Mutations in a minibinder against a response regulator

The target is a response regulator from Verrucomicrobiota.

Target sequence: MPTRILAVDDEPEITDLIRYHLTRAGYEVDTAANGWEALAAIQQNRPDLMLLDLMLPDLDGFGVCEILRREVTTATIPIVIISAWASPDSRNLGLELGALDYITKPFSPRVLVERVNRLTAQRADRAAK

Starting binder sequence: PSLKVTEEEYEALRKRFHFFKRKLKEAIANGADPEIIEMYASLAEAIFEEIVATARVLREMRQ

Computed backbone of the complex, before any changes:
Amino acid sequence: MPTRILAVDDEPEITDLIRYHLTRAGYEVDTAANGWEALAAIQQNRPDLMLLDLMLPDLDGFGVCEILRREVTTATIPIVIISAWASPDSRNLGLELGALDYITKPFSPRVLVERVNRLTAQRADRAAK
Amino acid sequence: PSLKVTEEEYEALRKRFHFFKRKLKEAIANGADPEIIEMYASLAEAIFEEIVATARVLREMRQ
């Protein structure tokens, strides 16, 4: 079964770009345009990795992370934050909330694919423990 | 009450952030003077930093 990615961003050009490049890399990609849609998508089909924008128009990315951490079934979903807005404090908070990485926009699609590849390989290695 | 007040402040900051983000986007699309674009970008960035600080406070209160 292909590794499943959920990309969450309120800008359709961003989710289209992500879907295009990750699908070509062999991933199955779902998208959500806001935080509540992301939570619904997770309940329907648990992703193996989530790419999450912080500044969503409804429930923001910080809120999504907090909700997912409350339940055992979702607390371990690997999260990569993708944001046009970054500071040392936002990076630190993202990591404290369980994010594995923090990527700023604009981003290189090649770099995005490489990081997703590395993270999904690391997850497979952890499953062998 | 202090958790509720902090949550209300957080929501107010988020609303202000999205307002200035929208103004920034419109200013860029309309070719506004660089000073206007820089003003909206600086306001949105400052509010983003307040959002992050407030989110940290909320996380600490809920632990």
């Amino acid at each position: 079964m292909p590794t499943r990615i959920l990309a969450v961003d309120d800008e359709p050009e961003i989710t289209d770009l992500i879907r295009y490049h990750l699908t070509r890399a062999g991933y199955e990609v779902d998208t959500a345009a806001n935080g509540w849609e992301a939570l619904a998508a997770i309940q329907q089909n648990r992703p193996d990795l989530m790419l999450l924008d912080l500044m969503l128009p409804d429930l923001d990315g910080f809120g999504v992370c907090e909700i997912l951490r409350r339940e055992v079934t979702t607390a371990t979903i690997p999260i990569v934050i993708i944001s046009a807005w970054a500071s040392p404090d936002s990076r630190n908070l993202g990591l404290e909330l369980g994010a594995l990485d923090y990527i700023t926009k604009p981003f290189s699609p090649r770099v995005l694919v490489e990081r997703v590849n590395r993270l999904t390989a690391q997850r497979a290695d952890r499953a062998a423990k | 009450p202090s958790l509720k007040v902090t949550e209300e402040e957080y929501e107010a900051l988020r609303k202000r952030f999205h307002f200035f983000k929208r103004k920034l986007k419109e200013a860029i699309a309309n070719g506004a003077d660089p000073e206007i674009i820089e003003m909206y970008a600086s306001l949105a960035e400052a509010i983003f930093e307040e959002i992050v600080a407030t989110a940290r406070v909320l996380r600490e209160m809920r632990q």

All structures and outcomes here are computed predictions, and no binding was measured.

1. Binder F17, in helix 1, rests against target M55 and W85. What does adding a hydroxyl with F17Y do? The calculation has no real preference, so the starting design remains the incumbent. Y17 keeps both contacts and gains a hydrogen bond to W85, but binder F48 and V52 lose touch with target A86 and F62, respectively, which may offset the gain.

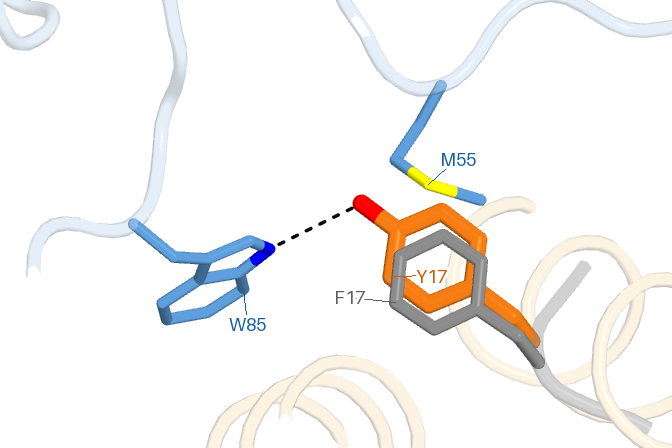
F17Y beside target M55 and W85, with the old side chain gray, the new one orange and target residues blue. Throughout, dashed lines are the polar contacts of just the one model drawn; only those that persist from model to model count as bonds in the text.

2. Binder F48, in helix 2, nestles among target L54, M55, W85, A86 and S90. How does F48A fare? This mutant is disfavored and set aside. It cannot be placed reliably on the target, probably because a methyl group leaves empty the largely hydrophobic space that the ring filled.

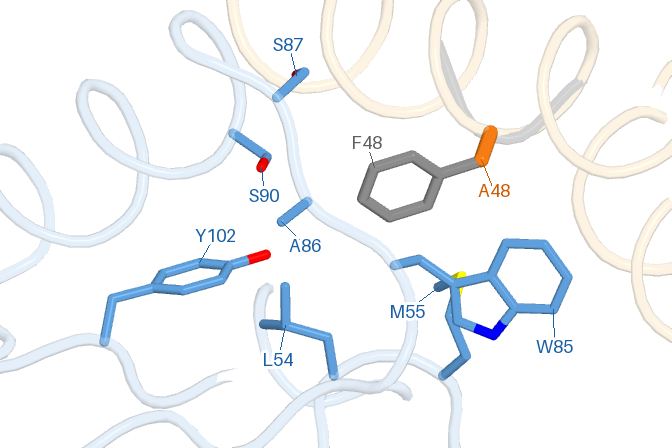
F48A laid onto the incumbent's pose, among target L54, M55, W85, A86 and S90.

3. Binder E45, also in helix 2, lies against target W85. What follows from E45W? The calculation disfavors it, and glutamate stays. No dependable binding pose emerges, so the cause is uncertain, though tryptophan's fused rings may be too bulky here.

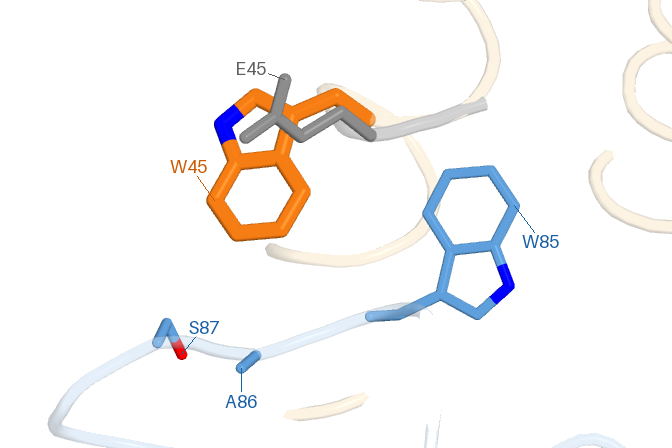
E45W laid onto the incumbent's pose, near target W85, A86 and S87.

4. In helix 1, binder H18 hydrogen-bonds to the backbone of target L56 and touches P57. Does H18F change the prediction? Hardly, and the incumbent stands. F18 lies against target M55, L56 and P57, while binder F48 loses target A86. Added nonpolar contact may roughly repay the missing hydrogen bond.

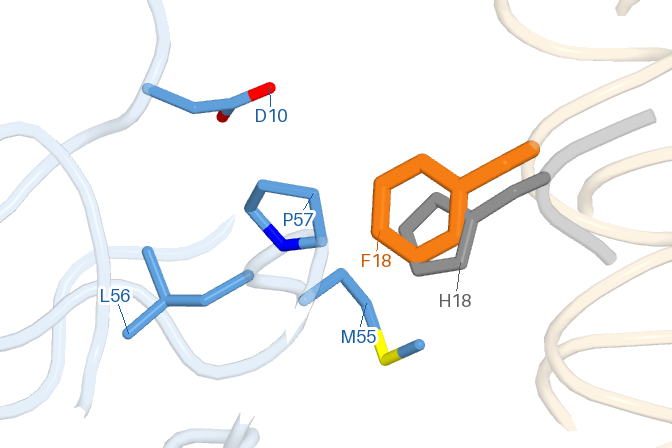
H18F beside target D10, M55, L56 and P57.

5. Binder R14, in helix 1, forms a salt bridge with target D60 and hydrogen bonds to the backbone of L56 and D58. What is the effect of R14K? The mutant is favored by the calculation and becomes the incumbent. K14 keeps the D60 and D58 interactions but drops the bond to L56, and binder H18 loses target P57. These contacts do not explain the gain; perhaps a side chain smaller than arginine fits this loop more easily.

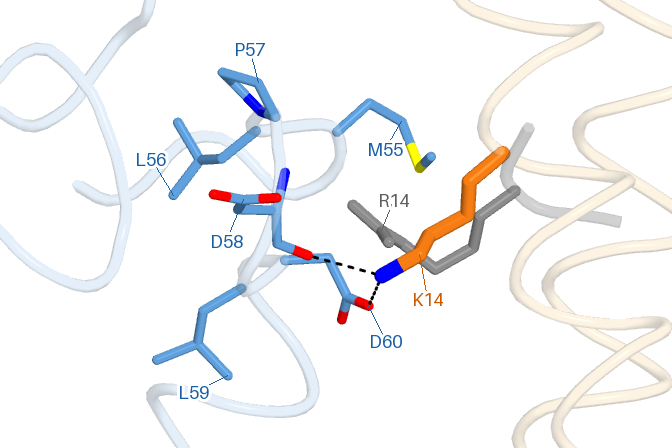
R14K along the target loop from M55 to D60.

6. Binder F48 now touches target L54, M55, W85 and S90. How does F48I, which keeps the position hydrophobic, compare? It is strongly disfavored, and F48 is retained. The prediction settles on no reliable pose, suggesting that a short, branched side chain cannot stand in for the flat ring.

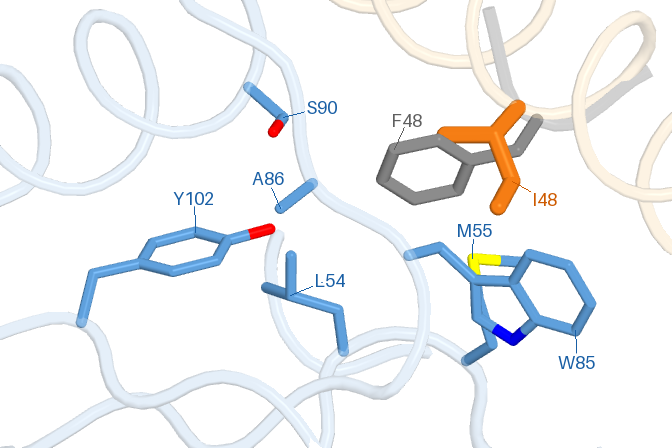
F48I laid onto the incumbent's pose, among target L54, M55, W85 and S90.

7. In helix 2, binder R56 pairs with target E96 and hydrogen-bonds to the backbone of D89. What happens with R56F? The result is a tie, which leaves the incumbent in place. F56 leans on target D89, N92 and L93, apparently trading polar interactions for packing of similar worth.

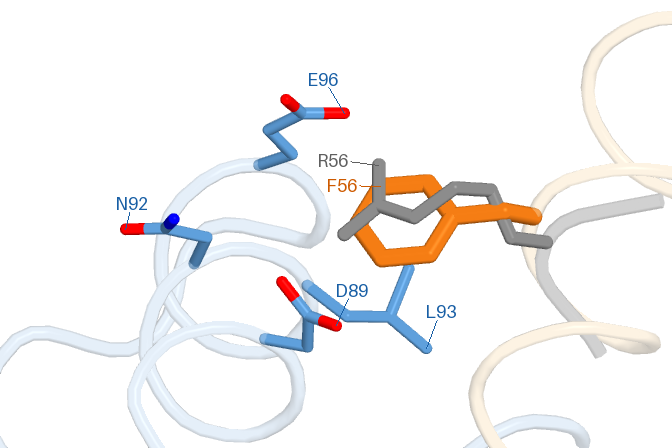
R56F beside target D89, N92, L93 and E96.

8. Binder K14 makes a salt bridge to target D60 and a hydrogen bond to the D58 backbone. Where does K14H stand? It comes out about level, so lysine stays. H14 touches and hydrogen-bonds to D60, which suggests that this contact need not be a salt bridge.

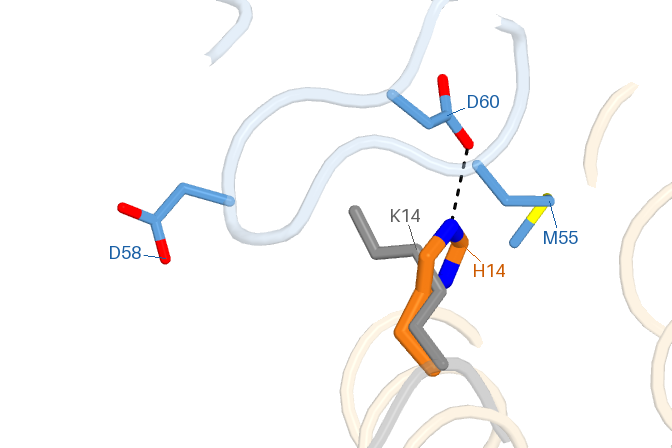
K14H near target M55, D58 and D60.

9. Binder A32 sits in a loop and makes no consistent contact with the target. Does A32S matter? The calculation is indifferent, and the mutation is not kept. Serine has no steady target partner either, the likely reason that little changes.

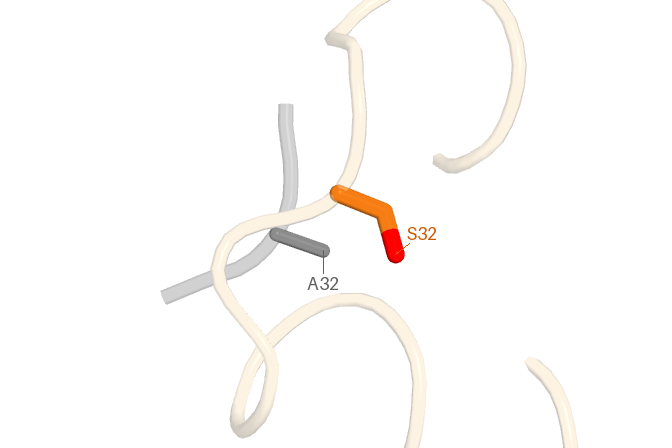
A32S, with no target residue near enough to be drawn.

10. Against target L54, M55, W85 and S90, what comes of replacing the binder's ring with a flexible chain through F48M? The calculation strongly disfavors this mutant, and the incumbent holds. Its placement on the target is uncertain. Methionine is hydrophobic, but presumably lacks the broad, rigid face that suits this site.

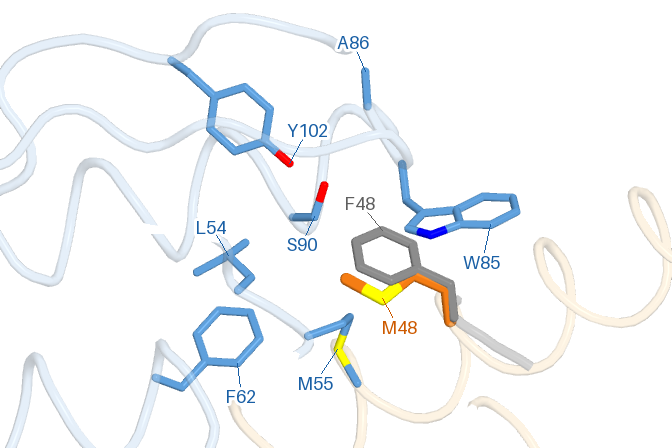
F48M among target L54, M55, F62, W85 and S90.

11. Binder R56 still engages target E96 and the D89 backbone. How does R56Y fare? It is neither favored nor disfavored, and arginine remains. Y56 touches target D89 and L93 and hydrogen-bonds to the backbone of both, plausibly making up for the lost salt bridge.

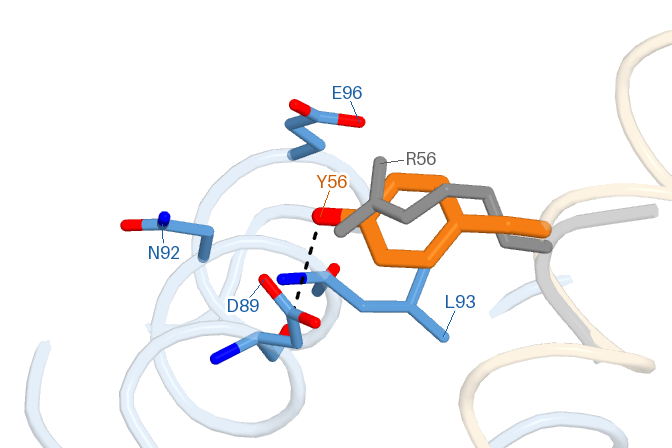
R56Y beside target D89, N92, L93 and E96.

12. Binder A55, in helix 2, only grazes target F62 and L93. What does A55F do? Strongly favored by the calculation, it joins R14K in the incumbent. F55 packs against target F62, E66, L93 and L97. Binder F48 also gains target F62, while binder R56 adds contact with L93 and a salt bridge to D89. The ring probably covers a mostly hydrophobic patch on the target's helices that alanine left open.

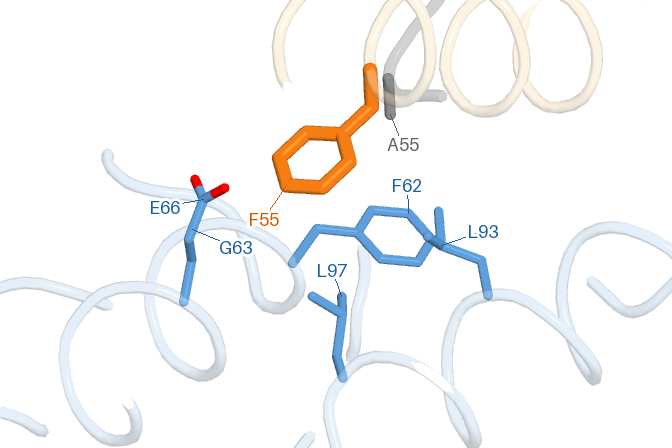
A55F among target F62, G63, E66, L93 and L97.

13. Binder A44, in helix 2, touches target W85. What is the result of enlarging it with A44L? The prediction is essentially unchanged, so alanine stays. L44 still touches only W85, and binder K21 gains contact with that residue and a salt bridge to target E11. Why these additions bring no advantage is unclear.

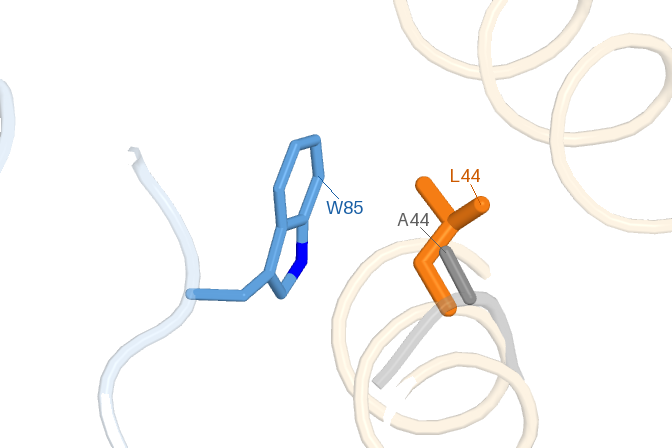
A44L beside target W85.

14. In the incumbent, binder F48 contacts target L54, M55, F62, W85 and S90. How does a different ring, introduced by F48H, compare? It is disfavored and not carried forward. H48 retains only M55 and W85, likely because the smaller, more polar ring fills this hydrophobic site poorly.

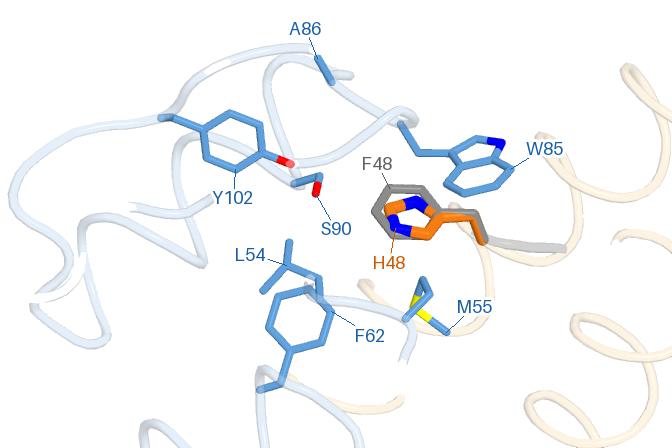
F48H among target L54, M55, F62, W85 and S90.

15. Binder Y10, in helix 1, lies against target D60 and hydrogen-bonds to it. What happens when Y10K puts a positive charge there? The mutant is disfavored by a wide margin, and tyrosine is kept. K10 forms a salt bridge with D60, but the charge pair seems a poor substitute for tyrosine's packing and hydrogen bond, perhaps because binder K14 already pairs with that aspartate.

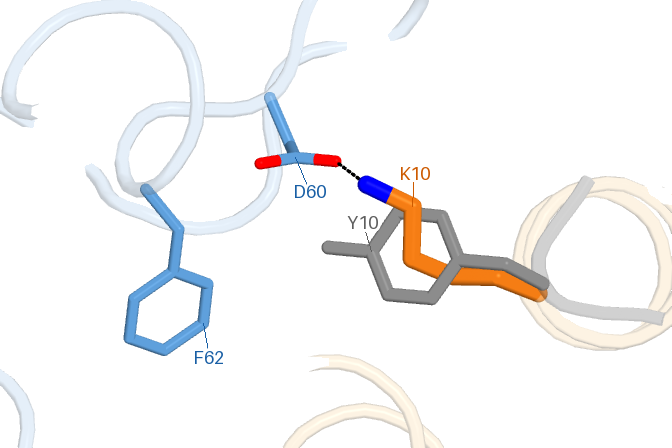
Y10K near target D60 and F62.

16. Binder E45 still rests on target W85. How does E45F fare? The calculation favors it, making this mutant the incumbent. F45 spans target W85, A86 and S87, while binder F48 regains target A86 and loses F62. A single nonpolar ring may cover this loop better than glutamate while avoiding the bulk of tryptophan, although E45W was tried on an earlier incumbent.

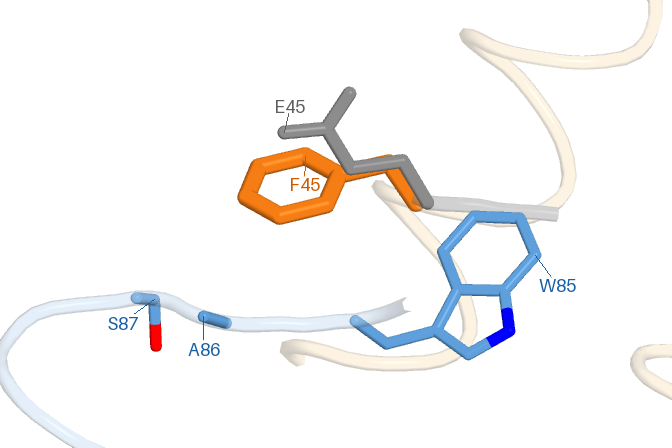
E45F beside target W85, A86 and S87.

The best design overall is R14K+E45F+A55F. The calculation strongly favors it over the start and predicts its interface with confidence.

Final binder sequence: PSLKVTEEEYEALKKRFHFFKRKLKEAIANGADPEIIEMYASLAFAIFEEIVATFRVLREMRQ

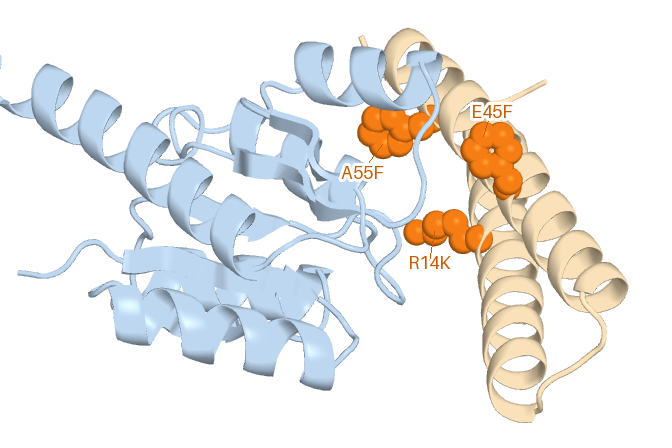
The final complex, with the target pale blue, the binder pale orange and the side chains from R14K+E45F+A55F as orange spheres.

Against this target, the predictions favor a binder with an aromatic face on helix 2. Binder F48 occupies the site around target L54, M55 and W85, binder F55 covers target F62, L93 and L97, and binder F45 lies along the target loop from W85 to S87. From helix 1, binder F17 adds packing against target M55 and W85. Target D60 is best met by tyrosine at binder position 10, together with lysine or histidine at 14.

Binder K25, R59 and R62 form modelled salt bridges with target E11, E96 and E66, respectively, though no mutant tests their worth. Other binder positions allow some choice: tyrosine at 17, phenylalanine at 18, serine at 32, leucine at 44, and phenylalanine or tyrosine at 56 each make little difference. The predictions argue against alanine, isoleucine, methionine or histidine at 48, tryptophan at 45, and lysine at 10.